Biochemist: The target is a HalOD1 output domain-containing protein from an unclassified Haladaptatus.

Target sequence: MDDTNTQTPPIDPPRTTRSPHTPMSELVIQAVADAEECDPLMIAPPLYDVIDPDALDAIYARASPRIEFDYADYHIEITPARRVTLQTQ

Starting minibinder: NPVSFRFPGFTLRLYFPPLDEEDDEEDTRELLKAMARFAKGFIEARIRENEGKEEDLEFLVQIHRAESDDGGEERTEFEFEFTIPEDD

Modelled complex:
Amino acid sequence: MDDTNTQTPPIDPPRTTRSPHTPMSELVIQAVADAEECDPLMIAPPLYDVIDPDALDAIYARASPRIEFDYADYHIEITPARRVTLQTQ
Amino acid sequence: NPVSFRFPGFTLRLYFPPLDEEDDEEDTRELLKAMARFAKGFIEARIRENEGKEEDLEFLVQIHRAESDDGGEERTEFEFEFTIPEDD
């Protein structure tokens, strides 16, 4: 079950450091879906059960903070470079 | 200006740079509103999971600038962390 079956010999996801148009909340969801090896739609719980994704997006529209929180059995860190990292816990 | 909220049993870390009075007030206000909304959503989600010990909650939001604090400013970064203080 690979989300990588978009049949694109896609460059492995370029570390999400370059997506000024992609909302930060979507980058978080994609990172978790990649780690879980499932479709983003199948991730439980949904992100909005844990944080306000619109607020997260609004923060990063104006600033580049470091934010940490736990979601879906991962510790999530968003860095000022807008990279999402996950650590199992 | 720190925004102060207290919430027992949870840690939320959001740090923002010091807000200069010369910054664009509208941009600063919108950023603070987004941060407050984010903190509120996070807190409400934790309260809901916790089933309701919530009414005396206060949180402290401190804003820190995380770059060049001791002269090493080759790669300056902004870092925002929010701290939810314990009761005194």

All structures and binding effects discussed here are predicted by computation rather than measured. What does the binder edit E79Q do?

Structural biologist: It is predicted to be harmless, but brings no gain, so the starting design stays the parent. E79, on the binder's third strand, forms a salt bridge with target R66, whereas the neutral glutamine has no lasting contact. That charge pair appears dispensable.

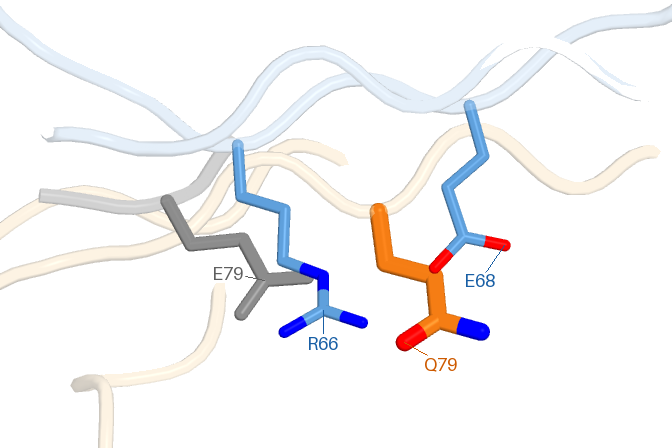
E79Q near target R66 and E68, with the old side chain in gray, the new one in orange and target residues in blue. These views use one predicted model apiece and draw its polar contacts as dashes; the discussion ignores those that don't recur across predictions.

Biochemist: What about E73T?

Structural biologist: This too is predicted to be neutral, and it is not kept. Neither side chain at this loop position engages the target. Binder R37 stops resting against target A55, at no apparent cost.

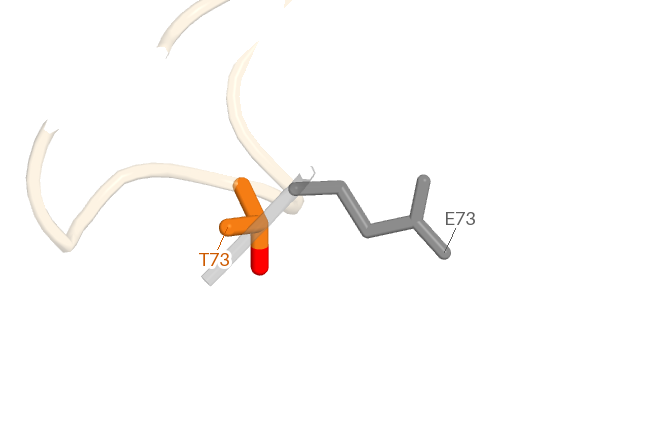
E73T, with no target residue close enough to draw.

Biochemist: How does E25P+A45V fare?

Structural biologist: The pair is predicted to be harmful and is dropped. Both sit in the binder's first helix, where E25 has no stable target contact and A45 lies against target V50. The variant cannot be placed reliably on the target. Proline might disturb the helix, or valine might crowd the interface, but this variant cannot separate the two.

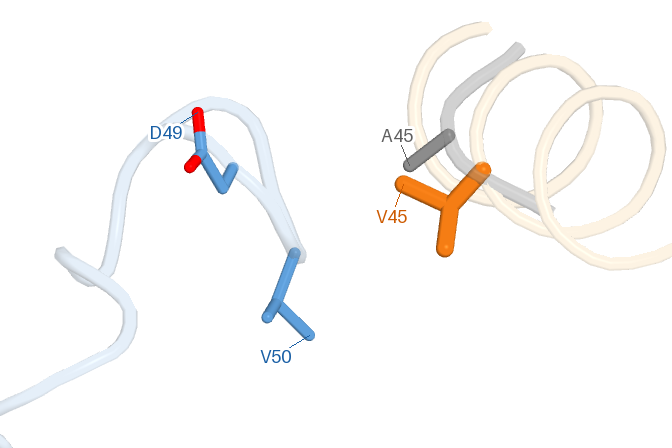
A45V beside target D49 and V50.

Biochemist: And L31Q?

Structural biologist: It is predicted to be very harmful. In the parent, this helix leucine nestles among target I59, R62 and A63; with glutamine, no dependable binding arrangement emerges. A polar amide is probably a poor match for that largely nonpolar patch.

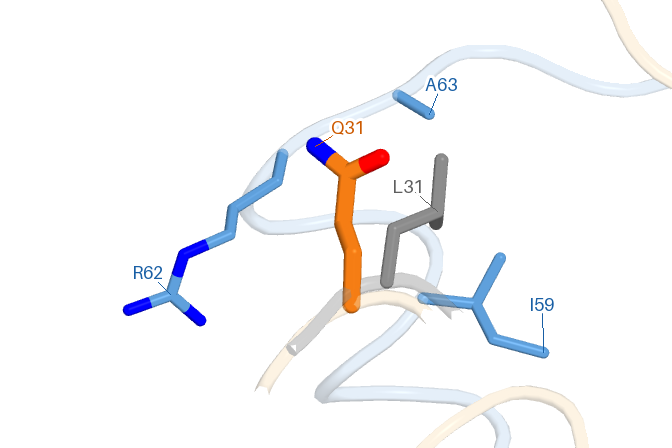
L31Q with target I59, R62 and A63.

Biochemist: What happens with A34S?

Structural biologist: Serine is predicted to be harmful, so alanine stays. Binder A34 sits on the helix against target A58 and I59, and after the edit the binder's placement is uncertain. The spot may be too snug and greasy for a hydroxyl.

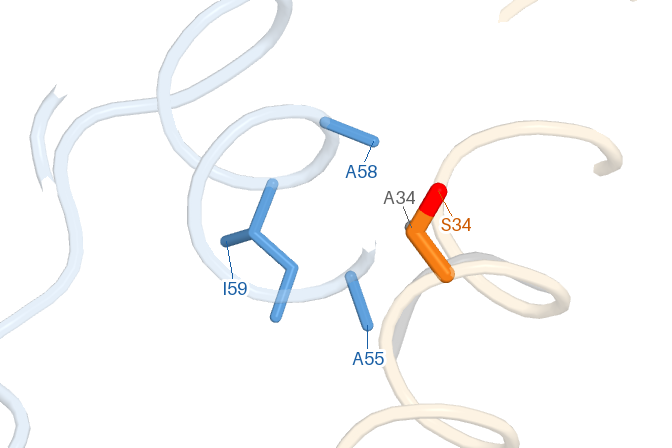
A34S with target A55, A58 and I59.

Biochemist: What does F78I+E79L+F80A do?

Structural biologist: Together these edits are predicted to be helpful, and the variant becomes the parent. On the binder's third strand, F78 used to graze target S64 and P65, E79 paired with target R66, and F80 lay against target P65 while making a backbone hydrogen bond to R66. None of the replacements holds a target contact.

Instead, the binder shifts. Its first strand gains backbone hydrogen bonds from T11 to target D70 and from R13 to target E68, while binder R48 loses its bond to the backbone of target D49. The new strand pairing plausibly explains the gain, though no single edit can be credited.

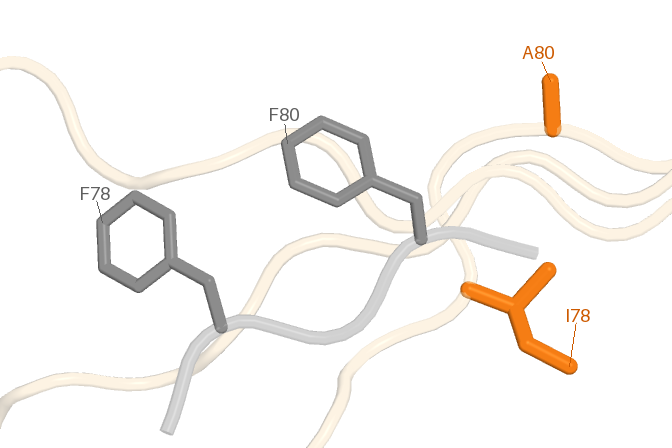
F80A and F78I, with no target residue near enough to show.

Biochemist: On that parent, what does A45V do alone?

Structural biologist: The edit is predicted to be harmful and is not kept. Alanine touches target V50, while valine reaches both V50 and target D49. More contact need not mean a better fit: the branched side chain may crowd the site, and valine generally suits helices less well.

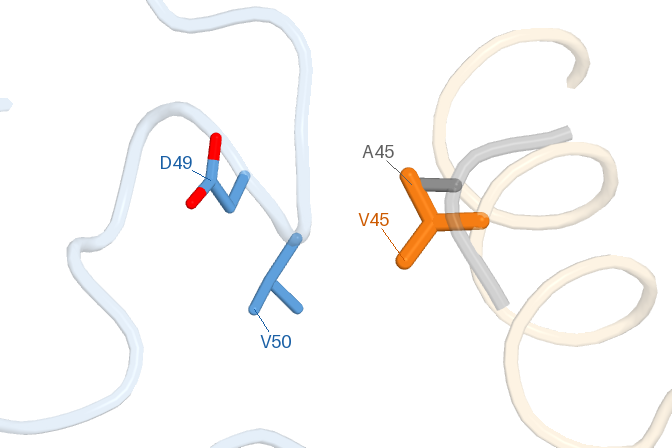
A45V next to target D49 and V50.

Biochemist: How about G52V?

Structural biologist: Here the prediction is harmful, so glycine stays. This binder loop position has no persistent target contact before or after, so contacts do not explain the result. The loop may need a backbone shape that glycine adopts more easily.

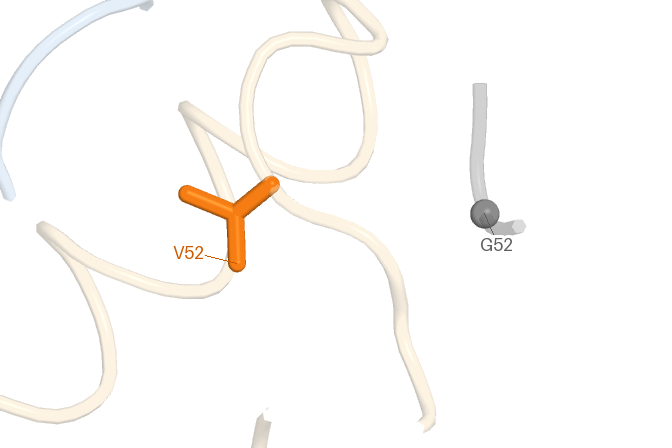
G52V, with no target residue within drawing range.

Biochemist: And E49R?

Structural biologist: Arginine is predicted to be helpful and is carried into the new parent. The glutamate, on the binder's first helix, only brushes target P45. Arginine lies against that proline and forms a salt bridge with target D49. A long, positive side chain likely suits this acidic spot better than a negative one.

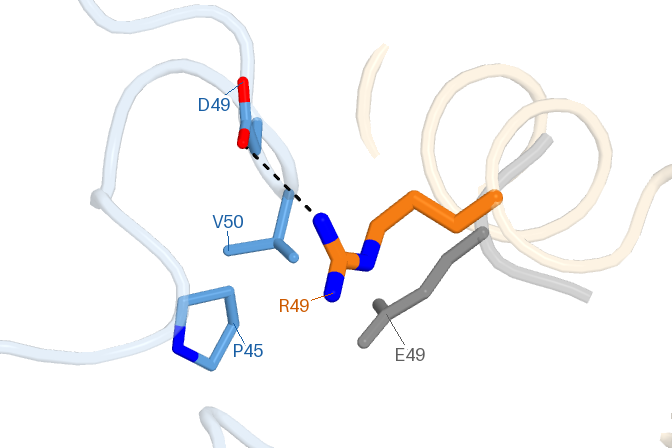
E49R with target P45, D49 and V50.

Biochemist: What comes of E30D+F42Q+R46N?

Structural biologist: This combination is predicted to be very harmful and is discarded. Along the parent's helix, E30 leans on target R62, F42 meets target F69, and R46 hydrogen-bonds to the backbone of target V50 and D70. The variant has no trustworthy docked arrangement. Losing the aromatic contact or shortening either of the other side chains could be responsible.

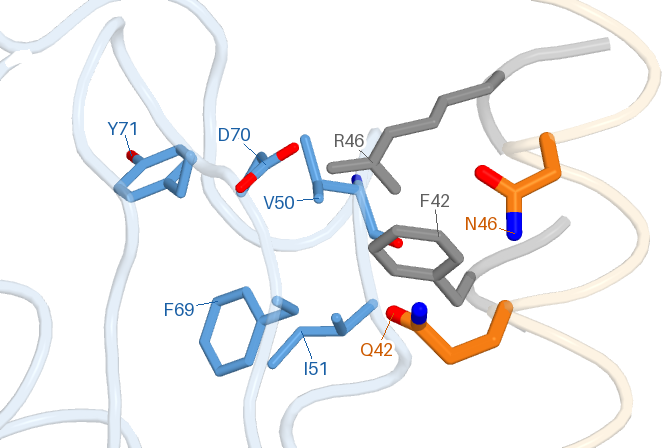
F42Q and R46N with target V50, I51, F69, D70 and Y71.

Biochemist: What about L14M+Y15L?

Structural biologist: The pair is predicted to be helpful, and both edits join the parent. On the binder's first strand, L14 touches target I67, and methionine extends that contact to target I59. Leucine at binder position 15 keeps the backbone bond to target R66, but gives up tyrosine's packing against target R66 and E68 and its hydrogen bond to E68.

Meanwhile, binder F16 settles against target I59, A63 and P65, although binder R13 loses its salt bridge to target E68 and binder M35 leaves target P65. Better nonpolar packing around I59 may outweigh these losses, but neither edit is tested alone.

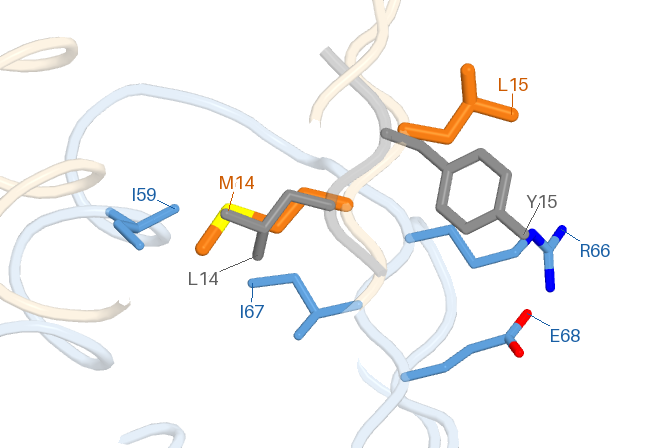
Y15L and L14M with target I59, R66, I67 and E68.

Biochemist: How does D23Y fare?

Structural biologist: It is predicted to be strongly harmful, and the parent stands. Neither residue at this loop position holds on to the target, so the effect looks indirect. Binder M14 loses target I59, and binder F16 loses target I59 and A63. New contacts, including a salt bridge from binder R13 to target E68, apparently do not compensate.

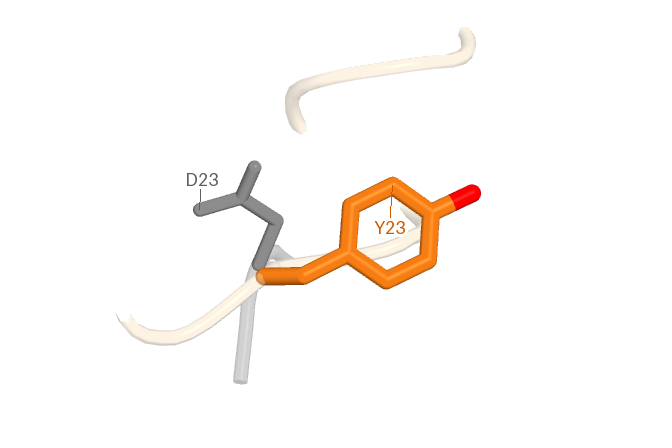
D23Y, with no target residue close enough to appear.

Biochemist: What does A45V do on the current parent?

Structural biologist: This time it is predicted to be very harmful. Alanine still sits against target V50, but the valine variant finds no convincing position on the target. With the earlier results, that suggests this helix site needs to stay small.

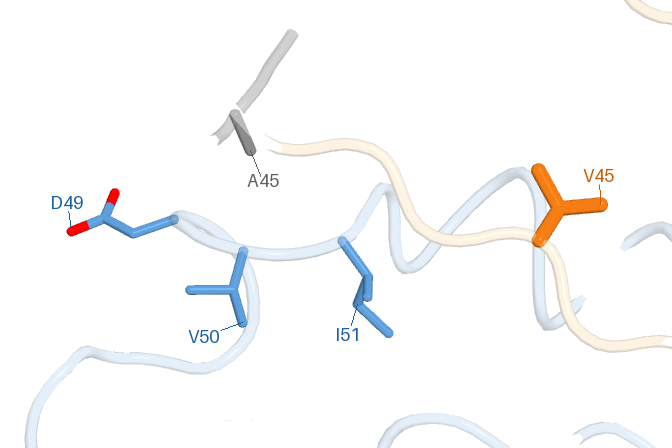
A45V laid onto the parent's pose, with target D49, V50 and I51.

Biochemist: And F38L+G52V+D70E?

Structural biologist: These edits are predicted to be highly harmful together, and none is kept. Binder F38 reaches from the helix to target I51, A55, L56, I59 and F69; leucine retains all but F69. Binder loop positions 52 and 70 have no regular target partner either way. Elsewhere, despite some new contacts, binder M14 loses target I59 and binder R37 loses its salt bridge to target D54. The missing ring may matter, but G52V was unfavorable alone, so F38L cannot take all the blame.

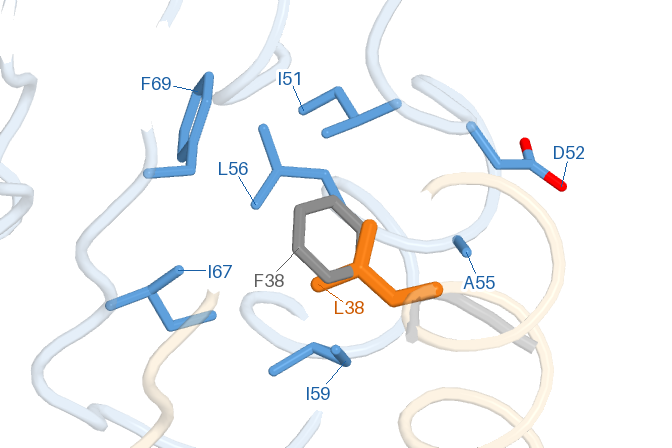
F38L among target I51, A55, L56, I59 and F69.

Biochemist: What happens with D23Y+D87P?

Structural biologist: The variant is predicted to be very harmful and is set aside. Unlike the aspartate, the tyrosine skims target R62 and A63, while binder loop position 87 stays unengaged. Binder M14 and F16 again lose target I59. The resemblance to D23Y alone suggests the tyrosine is enough to explain the outcome.

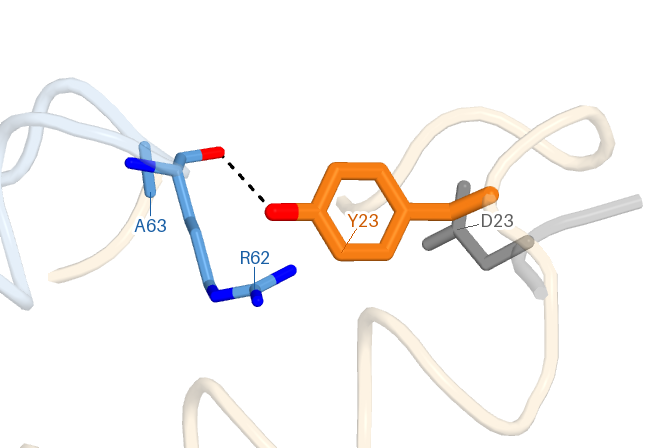
D23Y near target R62 and A63.

Biochemist: How about D23Y+L31T+I43V?

Structural biologist: That set is also predicted to be very harmful. Binder L31 spans target I59, R62 and A63, whereas threonine reaches only A63. Binder positions 23 and 43 make no sustained target contact before or after, and binder M14 and F16 once more come off target I59. Thinner nonpolar packing is a plausible cause, though with D23Y present the cost of the other edits is unknown.

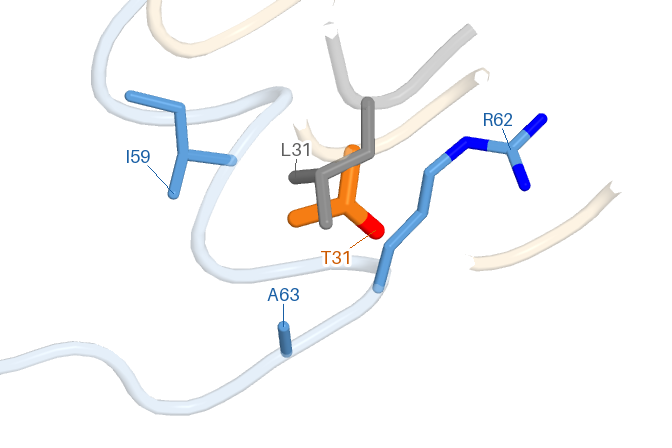
L31T with target I59, R62 and A63.

Biochemist: Which design is best overall?

Structural biologist: The one carrying L14M+Y15L+E49R+F78I+E79L+F80A. It is predicted to be far better than the start, with a confidently modelled interface.

Final sequence: NPVSFRFPGFTLRMLFPPLDEEDDEEDTRELLKAMARFAKGFIEARIRRNEGKEEDLEFLVQIHRAESDDGGEERTEILAEFTIPEDD

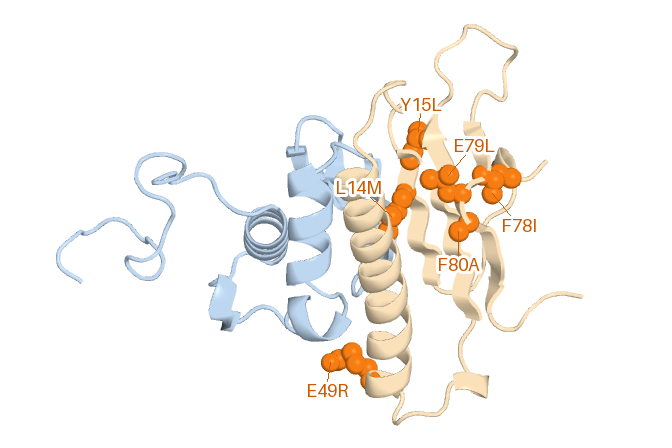
The final complex, with the target in pale blue, the binder in pale orange and side chains that differ from the start as orange spheres.

Biochemist: So what does this target want from a binder?

Structural biologist: The predictions favor nonpolar cover around target I59, supplied by binder M14, F16, L31, A34 and F38, with aromatic F38 and F42 meeting target F69. They also favor backbone pairing of binder T11, R13 and L15 with target D70, E68 and R66. Around that core, charges are complementary: binder R49 pairs with target D49, binder R37 with target D52 and D54, and binder D27 with target R62, though only the R49 edit is tested alone. The long binder R46 reaches the target's backbone.

On the binder, the predictions favor keeping small alanines at 34 and 45 and glycine at 52. They argue against polar replacements at 31 and 34, against tyrosine in place of D23 and, less certainly because those edits come in groups, against trimming F38, F42 or R46.